The starting design was a nanobody that lay against the strands and adjoining loops of a polyketide cyclase from Cyanobacteriota, using all three CDRs and part of its framework.

Target sequence: MLALVLLLPNVVRYSEKIVVNAPIAEVYDNIRLQERLMSWSAWPEATGSTCSLENADGTVGARTVFFNQGKRFGHQEIIDLKPNQKVSLTLVNSGPLKHTPYLDFDLRALAKDQTEVTLNFVNTYQKPFQVPAKLLGIVKWTRALQVKDLEGLKTYSELQRAV

Starting nanobody: QVQLVESGGGLVQAGGSLRLSCAASGFTISNYVMHWYRQAPGKEREWVAAIGSDPGDTHYADSVKGRFTISRDNAKNTVYLQMNSLKPEDTAVYYCNVIVIRPGEPAEEYWGQGTQVTVSS

Modelled complex:
């Protein structure tokens, strides 16, 4: 039984989708500009964290640093941008379950004022930390927050349109 | 093992120039965003510059724009920071930084040991 548990994959991969009633260029900027992302993301409240931009926003290499109780515990970095098509990010943290999330936001115009956003999530755990992450429901909890992120992006982007 | 080694620091008079190098080993820099940071005595480490996998994709802190140029030589697995019009406030230890991502493994952040730059007035 224990040997079979150690054979569990250390890579967790899934996708979530949402339709945002806003032009693709506006949705792209609402994801790319981490200043805006921090306004709509569910993560700061859910984790009790604060964050700040470390460098130039919305560019490849842009980093947002995360703090808990005044201590830096990680950051996320934009690692690739394809204008109006994709924003790719990775996170590095010093948490007890050593893992590195990778996020791709893929955008597709369905209409002039309607954008499909697909969040592709890949999380790689240092073995054997995938075991406690799955058993403690951390994988499910993370996925639920990603859905809330997409809902926040939708609300944020559509309220911009109401002006 | 991943290693970043900075070199090229030294003592220079205000208005002078230095070129820093960051030699990487244990991975190939070609597909990675490379960063320079600096830390002055008694201050927090601050970001200076970044270069994407596209060598023209460069970004700078406001305090160094127009004076510093980041570049990469993928054949030599090395990143450079050309520092011109140096000011006493540029005095710091300069660090190279990268996040390395390998298939099936967590990404890891790496720092070099740093190189001292001292700008006299």
């Amino acid at each position: 039984m224990l040997a079979l548990v150690l054979l569990l994959p250390n890579v967790v991969r899934y996708s979530e989708k949402i339709v945002v009633n806003a032009p693709i260029a506006e949705v792209y900027d609402n994801i790319r500009l981490q200043e805006r992302l921090m306004s709509w993301s569910a993560w700061p409240e859910a984790t009790g964290s604060t964050c700040s931009l470390e460098n130039a926003d919305g560019t490849v290499g842009a980093r947002t640093v995360f703090f808990n109780q005044g201590k830096r515990f990680g950051h996320q970095e934009i690692i690739d941008l394809k204008p109006n098509q994709k924003v790719s990010l990775t996170l590095v943290n010093s948490g007890p379950l050593k893992h590195t999330p990778y996020l791709d936001f893929d955008l597709r115009a369905l209409a002039k004022d309607q954008t499909e956003v697909t969040l592709n999530f890949v999380n790689t755990y240092q073995k054997p930390f995938q075991v406690p992450a799955k058993l403690l429901g951390i994988v499910k909890w993370t996925r639920a927050l990603q859905v809330k992120d997409l809902e926040g992006l939708k609300t944020y982007s559509e309220l911009q349109r109401a002006v | 093992q991943v290693q970043l080694v900075e070199s090229g620091g030294g003592l220079v008079q205000a208005g002078g120039s230095l070129r820093l190098s960051c030699a990487a080993s244990g991975f190939t820099i070609s597909n990675y965003v490379m960063h320079w940071y600096r830390q002055a005595p008694g201050k927090e480490r601050e970001w200076v510059a970044a270069i994407g996998s596209d060598p023209g994709d460069t970004h700078y802190a406001d305090s160094v724009k127009g004076r510093f140029t980041i570049s990469r030589d993928n054949a030599k697995n090395t990143v450079y920071l050309q520092m011109n019009s140096l000011k006493p406030e540029d005095t710091a230890v300069y660090y190279c930084n990268v996040i390395v991502i390998r298939p099936g493994e967590p990404a890891e952040e790496y720092w070099g040991q740093g190189t001292q730059v001292t700008v006299s007035s």

All structures, and all gains or losses in binding, were computed rather than measured. Numbering ran sequentially along each chain, not by an antibody scheme.

The target's Arg63 took hydrogen bonds from binder His35, Tyr37 and Asn97 and formed a salt bridge with binder Glu109. CDR2 rested on target Thr59 and Val60, while CDR3 reached across to target Asn10 and Tyr125. Each design was built from and compared with the best so far, called the reference.

The first design swapped binder histidine 59 to serine and glutamate 105 to serine. The histidine had rested on target Thr59, and the glutamate had grazed target Thr124. Predicted affinity worsened sharply. No reliable pose emerged, and neither swap could be blamed individually.

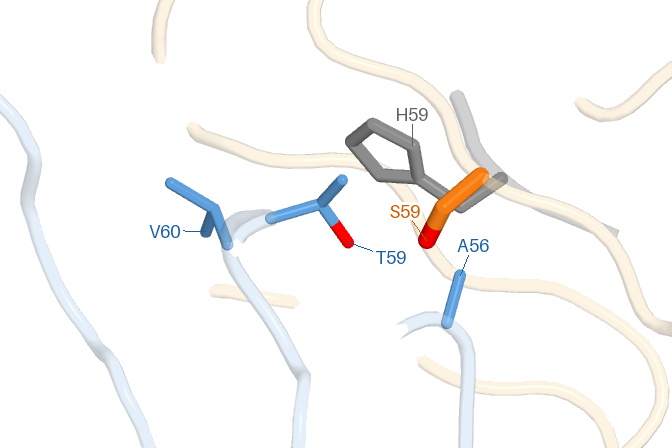
Histidine 59 to serine near target Ala56, Thr59 and Val60, with the old side chain gray, the new one orange and target residues blue. Only one of the repeated predictions is pictured each time, with dashes for its possible hydrogen bonds; only those that persist from model to model count as bonds in the text.

The second design swapped isoleucine 101 to lysine in CDR3, where the isoleucine had lain against target Thr90. The computed call was that binding went down. The lysine only brushed target Thr124, which binder Pro106 now also touched. A flexible, charged chain probably covered Thr90 less well than a branched hydrophobic one.

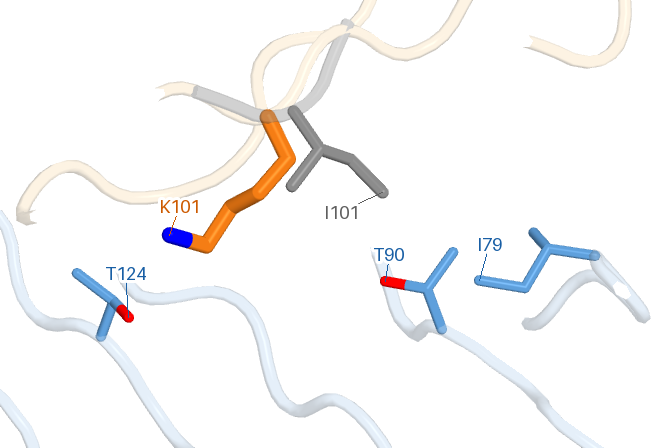
Isoleucine 101 to lysine, with target Ile79, Thr90 and Thr124.

Next came asparagine 97 to glutamine, at a binder residue hydrogen-bonded to target Arg63. The takeaway was that modelled binding deteriorated greatly. The nanobody could not be placed with confidence, perhaps because an extra methylene pushed the amide out of bonding position.

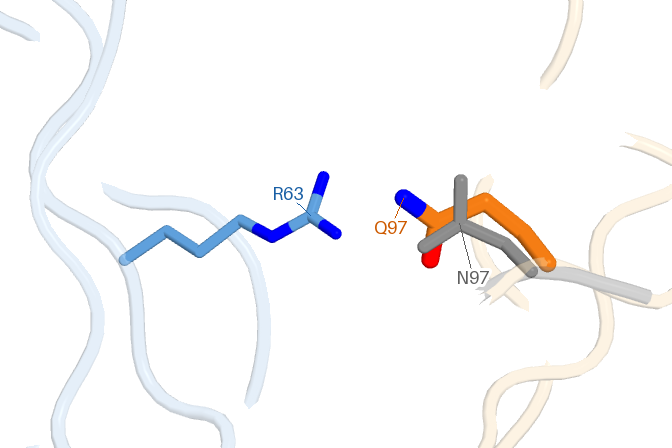
Asparagine 97 to glutamine beside target Arg63.

The fourth design swapped valine 33 to tyrosine in CDR1, at a contact with target Val60. With this swap, the binder was expected to grip far less well. It found no dependable pose, suggesting that the ring was too large for the space.

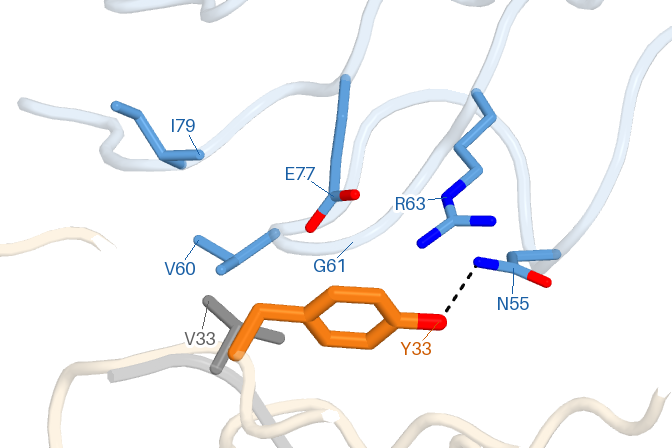
Valine 33 to tyrosine, with target residues including Val60, Gly61 and Ile79.

The fifth design combined asparagine 97 to glutamate with proline 106 to arginine in CDR3. The asparagine had bonded to target Arg63, and the proline had leaned on target Tyr125 and Gln126. Predicted affinity fell steeply, leaving no trustworthy pose. An acid near Arg63 might have seemed complementary, but its effect could not be separated from that of replacing the proline.

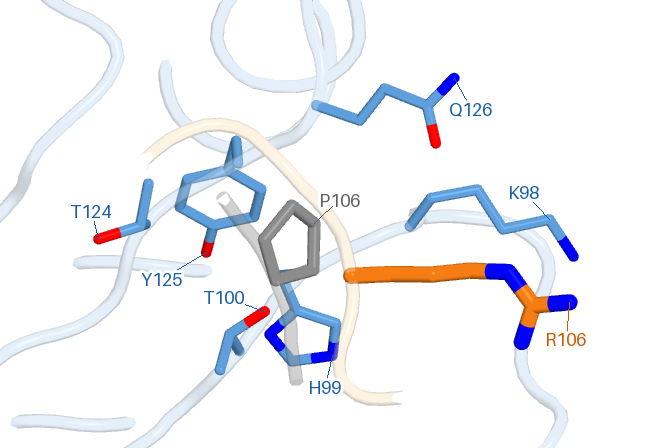
Proline 106 to arginine near target Lys98, His99, Tyr125 and Gln126.

The sixth design swapped binder glycine 104 to glutamine, where the backbone had hydrogen-bonded to target Asn10. By the calculation, binding went up, and this became the reference. The backbone bond persisted, binder Pro106 gained target Thr124, and binder Ile99 lost target His75. The glutamine added no contact of its own, so it may have helped by restricting a flexible loop.

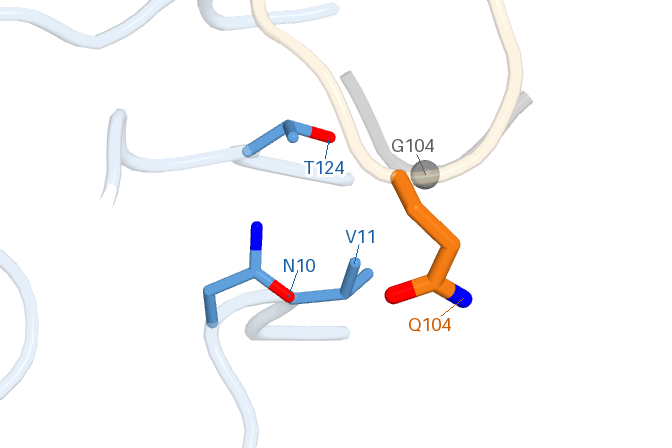
Glycine 104 to glutamine, with target Asn10, Val11 and Thr124.

The seventh design paired proline 103 to arginine with glutamine 104 to glycine in CDR3. The proline had made no lasting target contact, while the glutamine's backbone had bonded to target Asn10. Modelled binding deteriorated severely, and no pose was dependable. Only Arg103 distinguished this binder from the starting design, which suggested that the proline helped shape the loop or that arginine was poorly tolerated there.

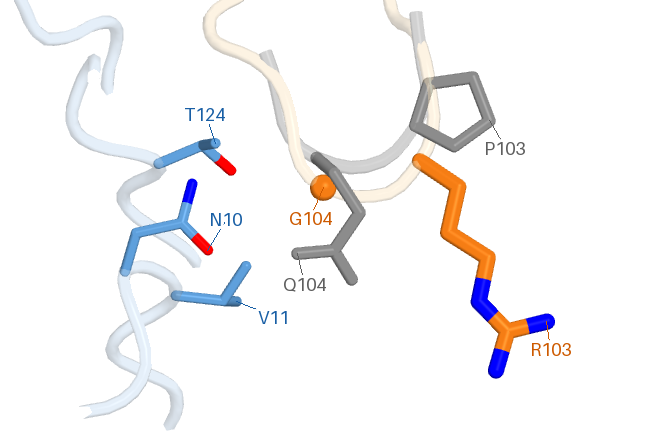
Proline 103 to arginine and glutamine 104 to glycine, with target Asn10, Val11 and Thr124.

The eighth design swapped binder tyrosine 32 to asparagine and isoleucine 99 to valine. The tyrosine had lacked a steady partner, whereas the isoleucine had touched target Arg63, Glu77, Thr90 and Val92. This binder was predicted to grip better, and both swaps were carried forward. Asn32 likewise stayed off the target, and Val99 kept only target Val92. A smaller side chain may have eased crowding near target Arg63 and Glu77, although either swap could have supplied the gain.

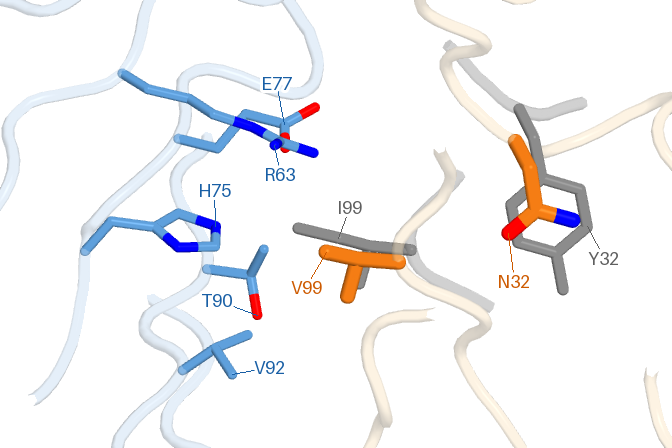
Isoleucine 99 to valine and tyrosine 32 to asparagine, with target Arg63, Glu77, Thr90 and Val92.

The ninth design swapped binder histidine 59 to glutamine and valine 99 to isoleucine, at contacts with target Thr59 and Val92, respectively. Computed affinity worsened. The glutamine kept Thr59, the isoleucine added target Arg63, His75, Glu77 and Thr90, and binder Ile101 reached target Ile79. Broader contact thus brought no advantage, consistent with crowding at position 99, though the glutamine could also have been responsible.

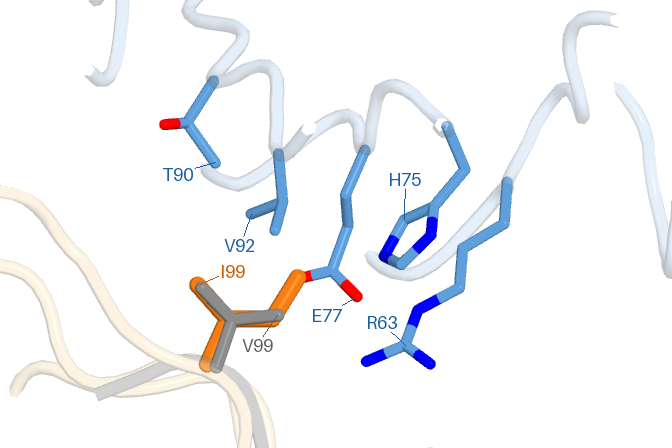
Valine 99 to isoleucine among target Arg63, His75, Glu77, Thr90 and Val92.

The tenth design swapped only binder histidine 59 to serine, again at the contact with target Thr59. The prediction was that binding rose, and the serine joined the reference. It still met Thr59, plausibly fitting that small polar neighbor better than a ring did, although binder Asp57 now lay near the like-charged target Asp80. This cast suspicion on the swap at 105 in the first design, albeit in a different background.

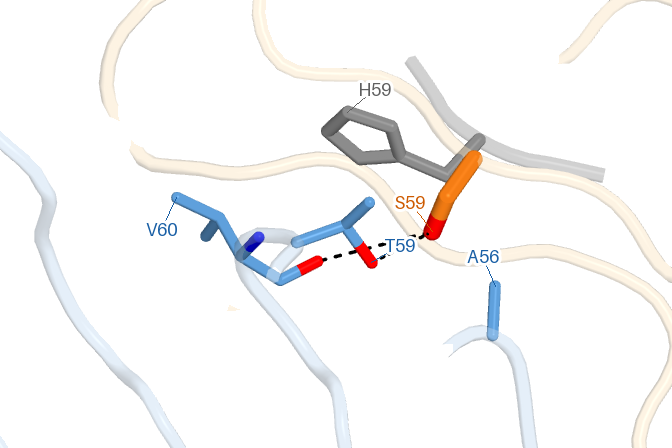
Histidine 59 to serine, with target Ala56, Thr59 and Val60.

The eleventh design swapped asparagine 97 to tryptophan and glutamate 109 to tyrosine, the CDR3 residues that held target Arg63 by a hydrogen bond and a salt bridge. Modelled binding deteriorated drastically, with no credible pose. Two bulky aromatics probably crowded the arginine while depriving it of a countercharge.

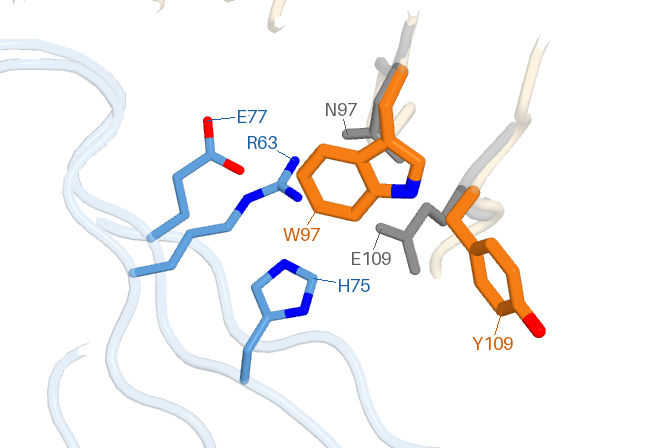
Asparagine 97 to tryptophan and glutamate 109 to tyrosine, laid onto the reference pose near target Arg63, His75 and Glu77.

The twelfth design swapped binder proline 106 to glutamine. By then the proline nestled against target Lys98, His99, Tyr125 and Gln126. With glutamine, the predicted grip was much weaker. Of those contacts only Lys98 remained, and binder Gln104 lost its bond to target Asn10, although binder Ile101 gained target Ile79. The ring seemed both to fit this patch and to position the neighboring backbone.

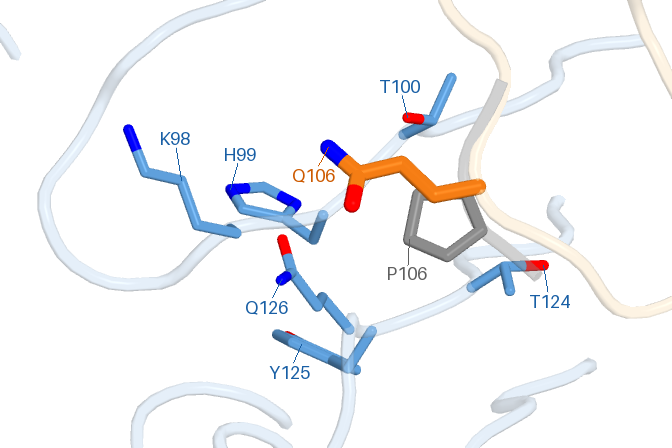
Proline 106 to glutamine, with target Lys98, His99, Tyr125 and Gln126.

The thirteenth design swapped binder serine 59 to glutamate, where the serine had touched target Thr59. Expected affinity worsened. That contact survived and binder Asp57 was no longer close to target Asp80, so the contacts did not explain the loss.

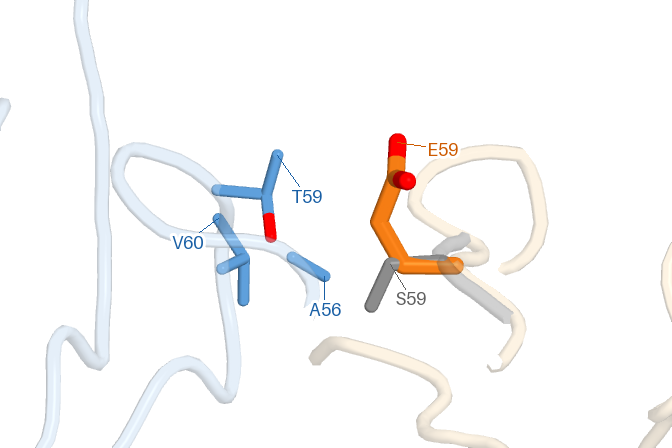
Serine 59 to glutamate near target Ala56, Thr59 and Val60.

The fourteenth design swapped asparagine 32 to leucine, at a CDR1 position with no persistent target contact. The computed call was that binding dropped sharply. Leucine found no partner either, and binder Ser59 lost target Thr59. The effect was presumably indirect, through loop shape or the seating of the nanobody.

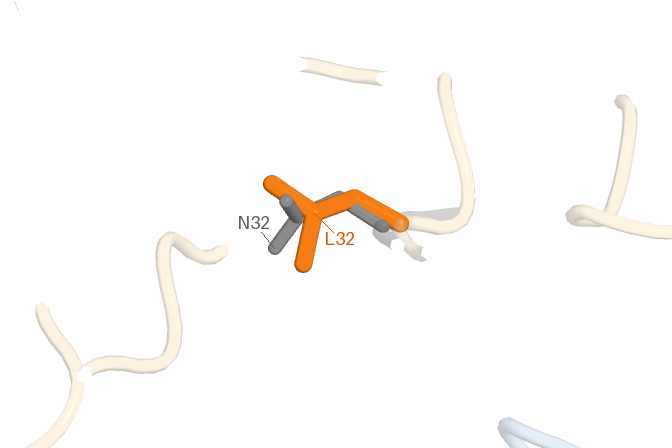
Asparagine 32 to leucine, with no target residue near enough to draw.

The fifteenth design swapped binder proline 106 to serine, at the contact with target Lys98, His99, Tyr125 and Gln126. Predicted binding deteriorated greatly. The serine retained only His99, and the bond from binder Gln104 to target Asn10 vanished again. Small and large polar replacements had now both fared poorly, pointing to a need for proline's rigid ring.

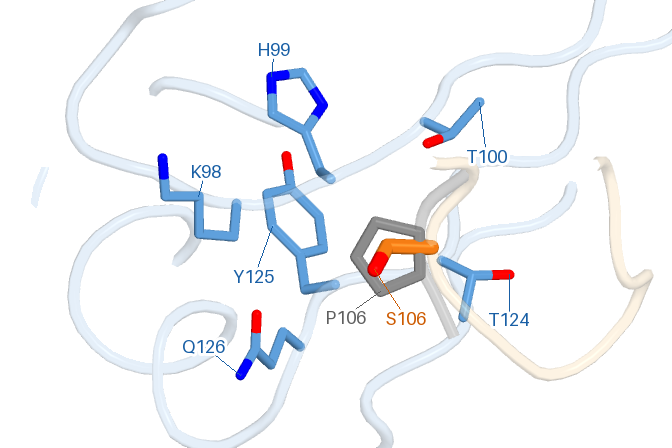
Proline 106 to serine, with target Lys98, His99, Tyr125 and Gln126.

The tenth design was the best overall, with a confidently modelled interface and far better predicted binding than the start. It carried tyrosine 32 to asparagine, histidine 59 to serine, isoleucine 99 to valine and glycine 104 to glutamine.

Final nanobody: QVQLVESGGGLVQAGGSLRLSCAASGFTISNNVMHWYRQAPGKEREWVAAIGSDPGDTSYADSVKGRFTISRDNAKNTVYLQMNSLKPEDTAVYYCNVVVIRPQEPAEEYWGQGTQVTVSS

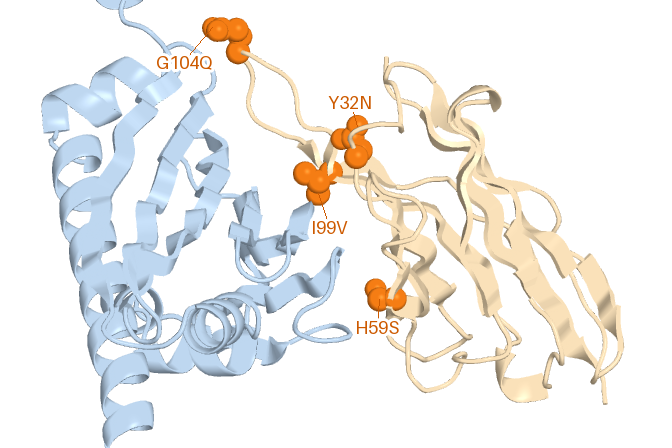
The final complex, with the target pale blue, the binder pale orange and side chains that differ from the start as orange spheres.

The predictions favored a binder that surrounded target Arg63 with closely fitted polar partners: His35, Tyr37, Asn97 and Glu109. Of these, only Asn97 was swapped alone, and even glutamine was poorly tolerated. Compact hydrophobic side chains suited the adjacent surface, with binder Val33 on target Val60 and Ile79, binder Val99 on target Val92, and binder Ile101 on target Thr90. A small serine at binder 59 was preferred against target Thr59. Further along CDR3, the models favored Pro106 against the target patch around His99 and Tyr125, glutamine over glycine at 104, and backbone bonds from binder 104 and 107 to target Asn10 and Thr100.

On the binder, the predictions argued against an aromatic ring at 33, longer side chains at 97, lysine at 101, glutamate at 59 and any tested replacement of Pro106. They also disfavored leucine at 32 and, by inference, arginine at 103, where asparagine and proline served better without steadily touching the target.